Engineer: The target is a KaiB domain-containing protein from Hyphomicrobiales, possibly just one domain of it, and the binder is an 80-residue minibinder.

Target sequence: MMALSNNAEERGCDRHILELYVAGDNLSSRRAIDNLDEIVSRLASRPDDVVVVDVRRDPKAAFSRQIFATPSLVSIRAGRRILIVGDLSDRDAVVERLSL

Starting binder: QEEYLFFIPKKKKEAFLKKIKLAKEIRRLLESDDEGDLEEIKELVEKFKKLSDEFDKNSDDSFSFAYIFDYFKFALKKKQ

Predicted structure:
């Protein structure tokens, strides 16, 4: 009698990284940071990393990563990259999109 | 697997996407070692600026392209 194998092990390291790109400390940057804090608190699973990146400190790096407008939130999960432009003011919509 | 969103007013979405397309092409040319591209880069940056000027007046935008435009100007000077 052959034992059945299972197919579950391919769901391994499913890291979720959030990177918020801002340009200094202007009003939209501050709003984006505050909104991101609320958004993270409302996600069913806590992201593995949440970082805020000031593009003015290294604009070449942000440019190379195709961040052309600020603020912008990058979500990386399971090899998928989602870019959300703006100050994240529609927090419900962002939480919903990041939960997919 | 790149997704642009959506929290941009429908009225501004076309102009936003045009600016993104220009920025991507400028990025591609700036990262190339082909010095023959300098005049094309200059034209694209000017077009990018004109799109910004058309939409900046009295706008209460939740986002800005200011940093990338400043970087384009810096990178152009380095190529010259």
């Amino acid at each position: 009698m052959m034992a059945l194998s299972n197919n579950a092990e391919e769901r391994g390291c499913d890291r979720h990284i959030l990177e918020l790109y801002v340009a200094g400390d202007n009003l939209s940057s501050r709003r984006a940071i505050d909104n991101l804090d609320e958004i993270v608190s409302r996600l069913a699973s806590r992201p593995d990393d949440v970082v805020v990146v000031d593009v003015r400190r290294d604009p070449k790096a942000a440019f190379s990563r195709q961040i052309f407008a600020t603020p912008s939130l990058v979500s990386i999960r399971a090899g998928r990259r989602i870019l959300i432009v703006g100050d994240l003011s529609d927090r419900d919509a962002v939480v919903e999109r990041l939960s997919l | 697997q790149e997704e642009y969103l959506f929290f941009i007013p429908k009225k501004k979405k076309e102009a936003f996407l045009k600016k993104i397309k220009l920025a991507k092409e400028i990025r591609r040319l700036l990262e190339s070692d082909d010095e023959g591209d300098l005049e094309e880069i200059k034209e694209l940056v000017e077009k990018f600026k004109k799109l910004s000027d058309e939409f900046d007046k009295n706008s209460d935008d939740s986002f800005s392209f200011a940093y990338i435009f400043d970087y384009f100007k810096f990178a152009l000077k380095k190529k010259q």

Where is the site?

Analyst: It spans the target's helical stretch from Pro59 to Ser64, the loop from Gln66 to Pro71, and the strand from Arg81 to Val85. All structures and binding effects here are computed, not measured. Each design is compared with its parent, the best so far. Replaced residues are always the binder's, and the residues they touch are the target's.

Engineer: Take tyrosine in place of Phe7 and isoleucine in place of Tyr67. Phe7 packs against Ile84, Ala93 and Val94. Tyr67 contacts Val55, Pro59, Ala62, Ile67, Phe68 and Thr70, and hydrogen-bonds to the target's backbone.

Analyst: The modelled interface deteriorates sharply. Tyr7 touches Ile84 and Asp90, while the isoleucine reaches only Val55 and Arg56. It probably cannot fill the ring's space, though either replacement could contribute.

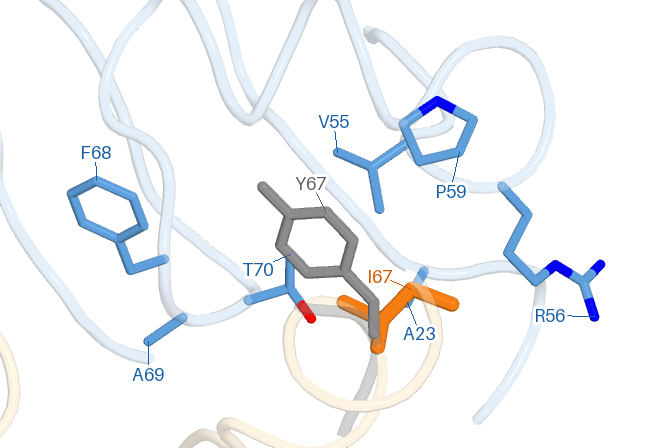
Isoleucine in place of Tyr67 near Val55 and Arg56, with the old side chain gray, the new one orange and target residues blue. These views use one predicted model apiece and draw its polar contacts as dashes; the text goes by what most predictions agree on, which may be fewer bonds.

Engineer: What about tyrosine in place of both Phe63, which rests on Val85, and Phe65, which lies against Phe68 and Ala69?

Analyst: The predicted effect is strongly negative. Tyr65 keeps its partners, but Tyr63 finds no stable contact, and the binder's Ser62 loses its backbone bond to the target's Asp87. The added hydroxyls may fit this loop poorly, but neither can be singled out.

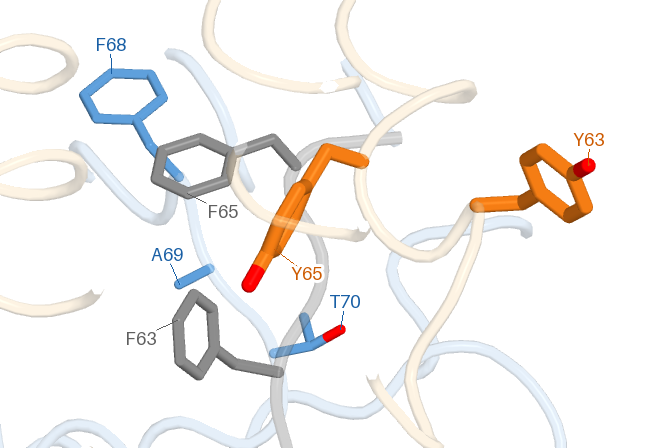
Tyrosine in place of Phe63 and Phe65, with target Phe68, Ala69 and Thr70, the old binder overlaid on the new pose.

Engineer: And tyrosine in place of Phe7 again, with leucine in place of Ser62, which touches Asp87 and bonds to its backbone?

Analyst: The modelled interface is essentially unchanged. Tyr7 keeps all of phenylalanine's partners, and Leu62 keeps the backbone bond, which needs no particular side chain. That points toward position 67 as the earlier problem.

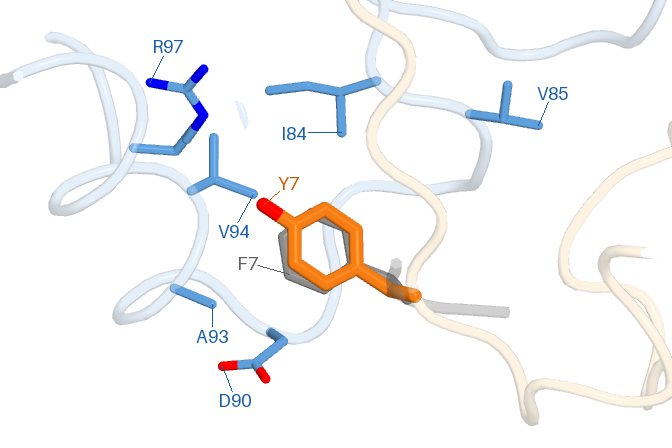
Tyrosine in place of Phe7, with target Ile84, Ala93 and Val94.

Engineer: In the first helix, Phe16 touches Val85 and Ala23 touches Phe68. How do histidine in place of Phe16 and asparagine in place of Ala23 fare?

Analyst: The pair is computed to be neutral. His16 hydrogen-bonds to the backbone of Phe68, and Asn23 to Gln66. The binder shifts, gaining backbone bonds to Val85 but losing one to Asp87, so gains and losses may cancel.

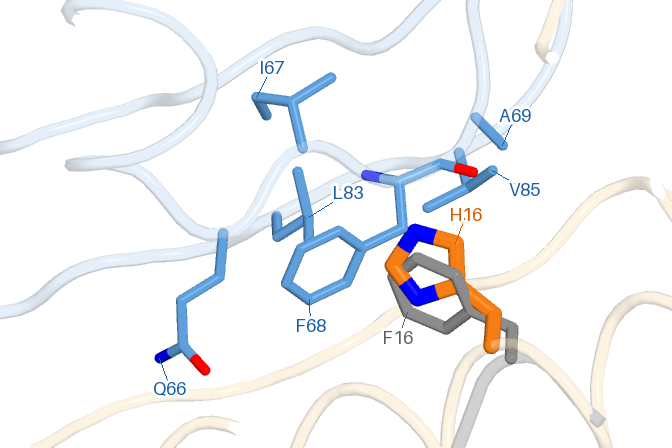
Histidine in place of Phe16, with target Phe68, Ala69 and Val85, the old binder overlaid on the new pose.

Engineer: Consider leucine in place of Ile68, which contacts Phe63 and Phe68, and phenylalanine in place of Tyr71, which contacts Pro59, Lys60 and Phe63.

Analyst: The predicted effect is negligible. Leu68 keeps both aromatic partners, and Phe71 stays on Pro59 and Lys60. These similar hydrophobic side chains apparently serve about equally well.

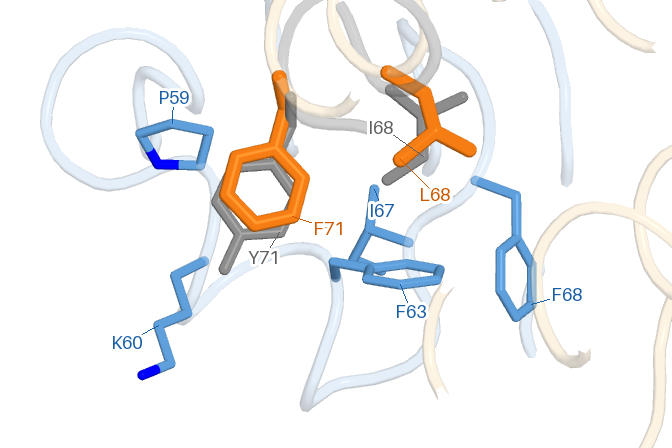
Leucine in place of Ile68 and phenylalanine in place of Tyr71, with target Pro59, Lys60, Phe63 and Phe68.

Engineer: Leu5 only grazes the strand from Leu83 to Val85. What about histidine in place of Leu5, with glutamine in place of Tyr71?

Analyst: The modelled interface holds level. His5 hydrogen-bonds to Arg97 and pairs backbones with Leu83, while Gln71 retains only Pro59. One replacement could be offsetting the other, or both could matter little.

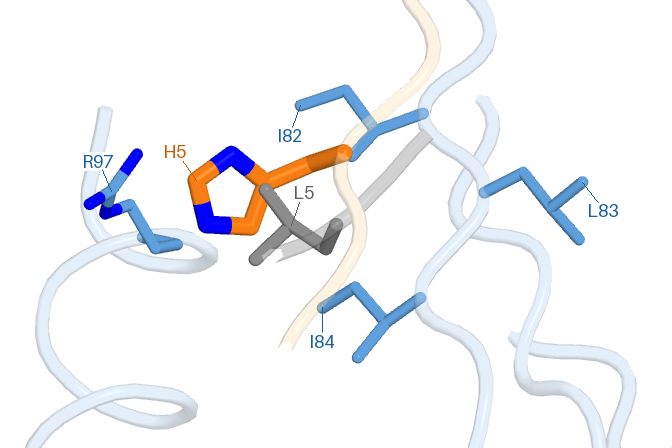
Histidine in place of Leu5, with target Leu83, Ile84 and Arg97.

Engineer: What does tryptophan in place of Tyr67 do in the pocket between Val55, Pro59 and Phe68?

Analyst: It is computed to be neutral. Tryptophan keeps tyrosine's packing partners, adds Ala23 and Phe63, and moves the backbone hydrogen bond from Ile67 to Phe68. The pocket seems to accept either large ring without rewarding extra bulk.

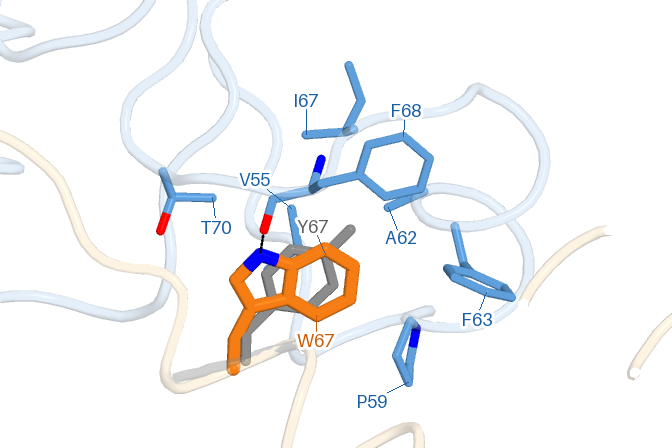
Tryptophan in place of Tyr67, with target Val55, Pro59, Phe63 and Phe68.

Engineer: And glutamine in place of Tyr71 by itself, removing the ring from Pro59, Lys60 and Phe63?

Analyst: There is no appreciable predicted effect. Gln71 again touches only Pro59, so this ring appears dispensable. That suggests His5 had little loss to offset.

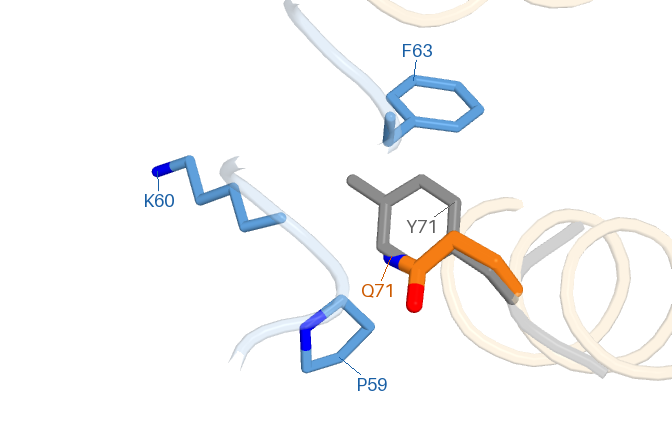
Glutamine in place of Tyr71, with target Pro59, Lys60 and Phe63.

Engineer: What about alanine in place of Phe63, the loop residue on Val85?

Analyst: The modelled interface improves, and this design becomes the parent. Ala63 merely brushes Ala69 to Pro71, Val85 and Gly86. Elsewhere, the binder's Phe16, Lys24 and Arg27 gain contacts with the target's Ala69, Phe63 and Ser64, respectively. Removing the ring plausibly lets the binder settle more comfortably.

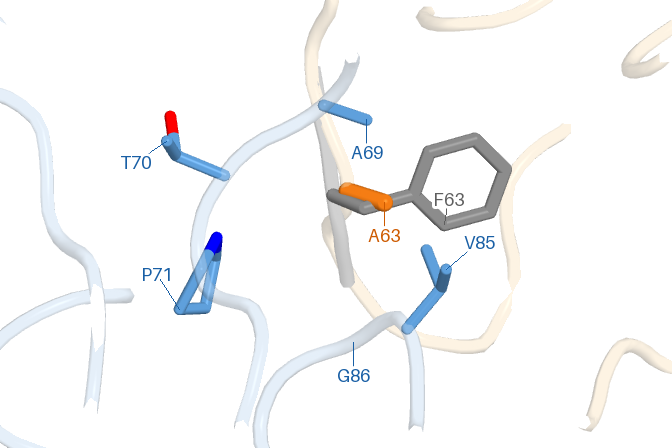
Alanine in place of Phe63, with target Ala69, Thr70, Pro71, Val85 and Gly86.

Engineer: Take proline in place of Ile8, which has no lasting target contact, and alanine in place of Ser62, which now touches Asp87 and hydrogen-bonds to Arg31.

Analyst: The predicted effect is positive, and both carry into the new parent. Pro8 stays clear of the target, while Ala62 keeps Asp87 but loses Arg31. The binder's Glu2 and Tyr4 gain packing against the target's Gln66 and Phe68. Proline might stiffen its loop, but the credit cannot be divided.

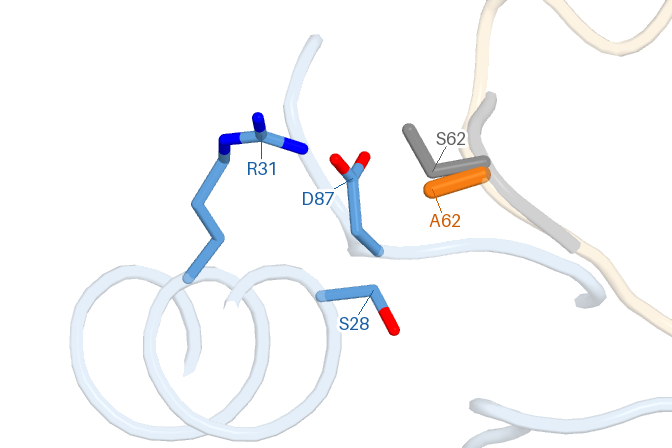
Alanine in place of Ser62, with target Ser28, Arg31 and Asp87.

Engineer: Glu31 forms a salt bridge with Lys60 in this parent. How does asparagine in place of Glu31 fare?

Analyst: It is computed to be unfavorable. Asn31, shorter and uncharged, only skims Phe63. The binder's Glu2 and Tyr4 also lose their hold on the target's Gln66 and Phe68. The missing charge pair is a likely cause.

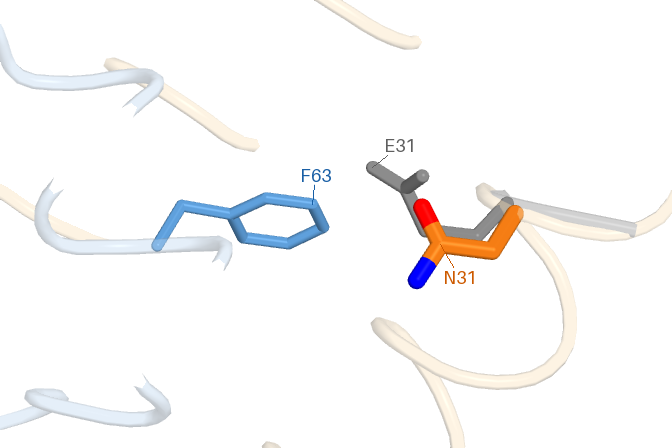
Asparagine in place of Glu31, with target Phe63, the old binder overlaid on the new pose.

Engineer: And phenylalanine in place of Glu31, the partner of Lys60, with tryptophan in place of Tyr67 in the pocket?

Analyst: The modelled interface deteriorates. Trp67 still fills the pocket, but Phe31 has no steady partner, and the binder's Arg27 loses its bond to the backbone of the target's Lys60. Tryptophan was neutral in an earlier parent, so suspicion falls on the lost salt bridge.

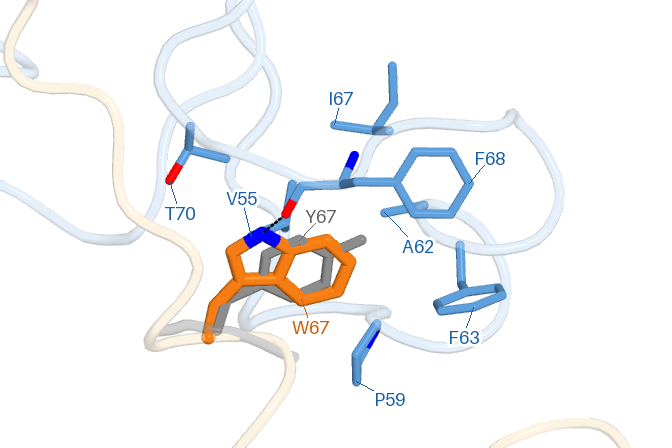
Tryptophan in place of Tyr67, with target Val55, Pro59, Ala62 and Phe68.

Engineer: Ala23 now sits against the target's Phe63. What happens with valine in place of Ala23?

Analyst: The predicted effect is strongly negative. Val23 touches both Phe63 and Phe68, yet the binder's Glu2 and Tyr4 contacts disappear again. Valine branches close to the backbone, which may suit this helix poorly, but the contacts alone don't explain so large a drop.

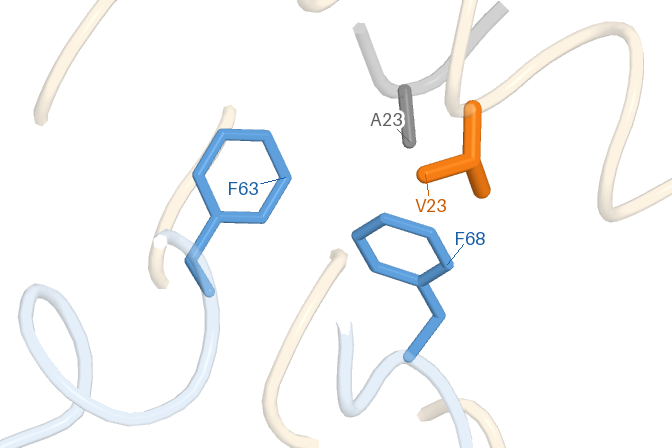
Valine in place of Ala23, with target Phe63 and Phe68.

Engineer: Arg27 lies on Phe63 and hydrogen-bonds to Ser64 and the backbone of Lys60, while Phe65 touches Phe68 and Ala69. What about proline in place of Arg27 and valine in place of Phe65?

Analyst: Together they are computed to be highly unfavorable. Val65 keeps its partners and adds a backbone bond to Phe68, while Pro27 retains only Phe63. Proline removes both hydrogen bonds and probably distorts the helix, though valine may share the blame.

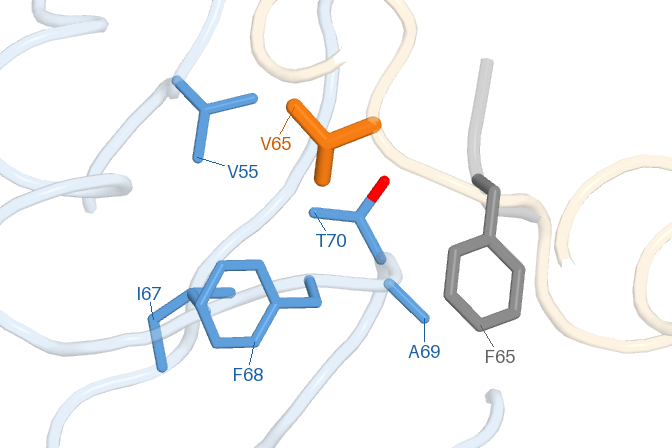
Valine in place of Phe65, with target Phe68, Ala69 and Thr70.

Engineer: Consider arginine in place of Ala63, lightly touching the surface near Val85, and valine in place of Tyr67, which occupies the pocket.

Analyst: The modelled interface deteriorates greatly. Arg63 finds no stable partner, and Val67 makes only glancing contacts, without tyrosine's backbone bonds. As with isoleucine, an underfilled pocket is a likely cause, although arginine's part is unresolved.

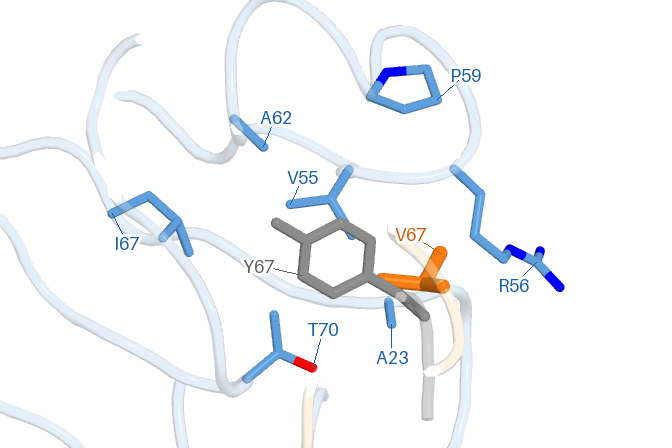
Valine in place of Tyr67, with target Ala23, Val55, Arg56 and Pro59.

Engineer: How about tyrosine in place of Phe16, which contacts Ala69 and Val85, with histidine in place of Tyr67 in that same pocket?

Analyst: The predicted effect is negative and large. Tyr16 loses Ala69. His67 touches Val55, Phe68 and Ala69 and keeps a backbone bond to Ile67, but no longer packs against Pro59, Ala62 or Thr70. Its ring may be too small and polar, though Tyr16 could also contribute.

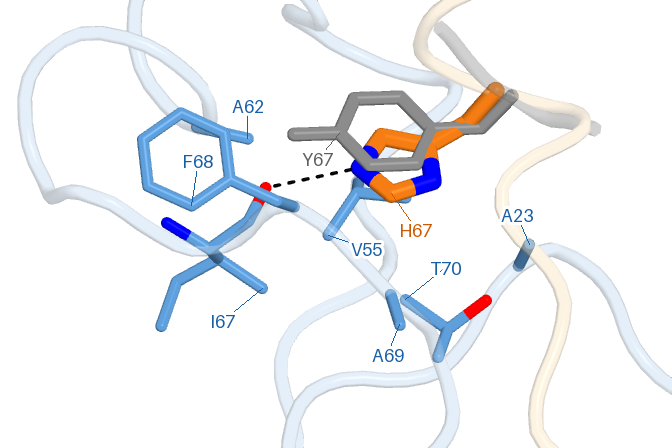
Histidine in place of Tyr67, with target Val55, Ile67, Phe68 and Ala69.

Engineer: And phenylalanine in place of Ala23, against the target's Phe63, with valine in place of Ala63, near Val85?

Analyst: The pair is computed to be unfavorable. Phe23 spreads across Phe63, Gln66 and Phe68, and Val63 meets Val85, but the binder's Glu2 and Tyr4 again lose Gln66 and Phe68. Added bulk at either position may disturb the fit.

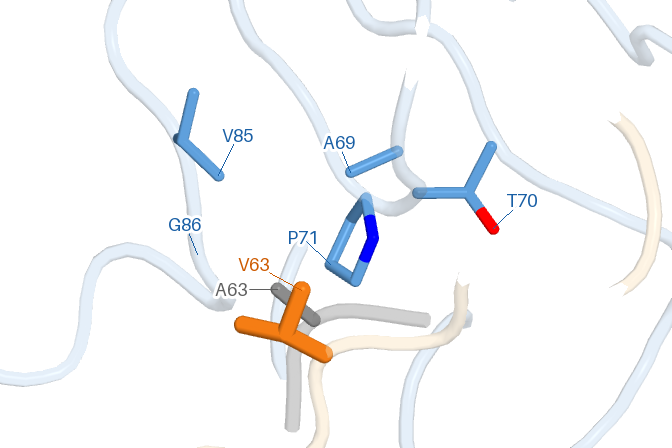
Valine in place of Ala63, with target Ala69, Pro71, Val85 and Gly86.

Engineer: Which design is best overall?

Analyst: The one with proline in place of Ile8, alanine in place of Ser62 and alanine in place of Phe63. Its modelled interface improves greatly over the start and is confidently predicted.

Final binder: QEEYLFFPPKKKKEAFLKKIKLAKEIRRLLESDDEGDLEEIKELVEKFKKLSDEFDKNSDDAASFAYIFDYFKFALKKKQ

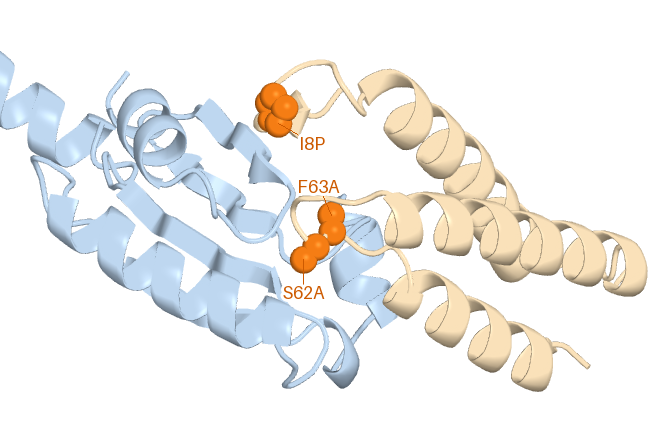
The final complex, with the target pale blue, the binder pale orange and side chains that differ from the start as orange spheres.

Engineer: What does this target want from a binder?

Analyst: The predictions favor a large aromatic at binder position 67, tyrosine or tryptophan, filling the pocket by the target's Val55, Pro59 and Phe68. They favor glutamate at 31 opposite the target's Lys60, and small alanine at 63. The best design also keeps Arg27 hydrogen-bonded to the target's helix, Ala23 against that helix, and aromatics at 7, 16 and 65 on hydrophobic surfaces. Its first strand pairs with the target's Leu83 and Val85, while its Glu2 and Tyr4 reach the target's Gln66 and Phe68. Binder position 71 appears tolerant.

The predictions argue against valine at 23 and losing the charge at 31. Less certainly, because those replacements come in pairs, they disfavor smaller side chains at 67, bulk at 63 and proline at 27.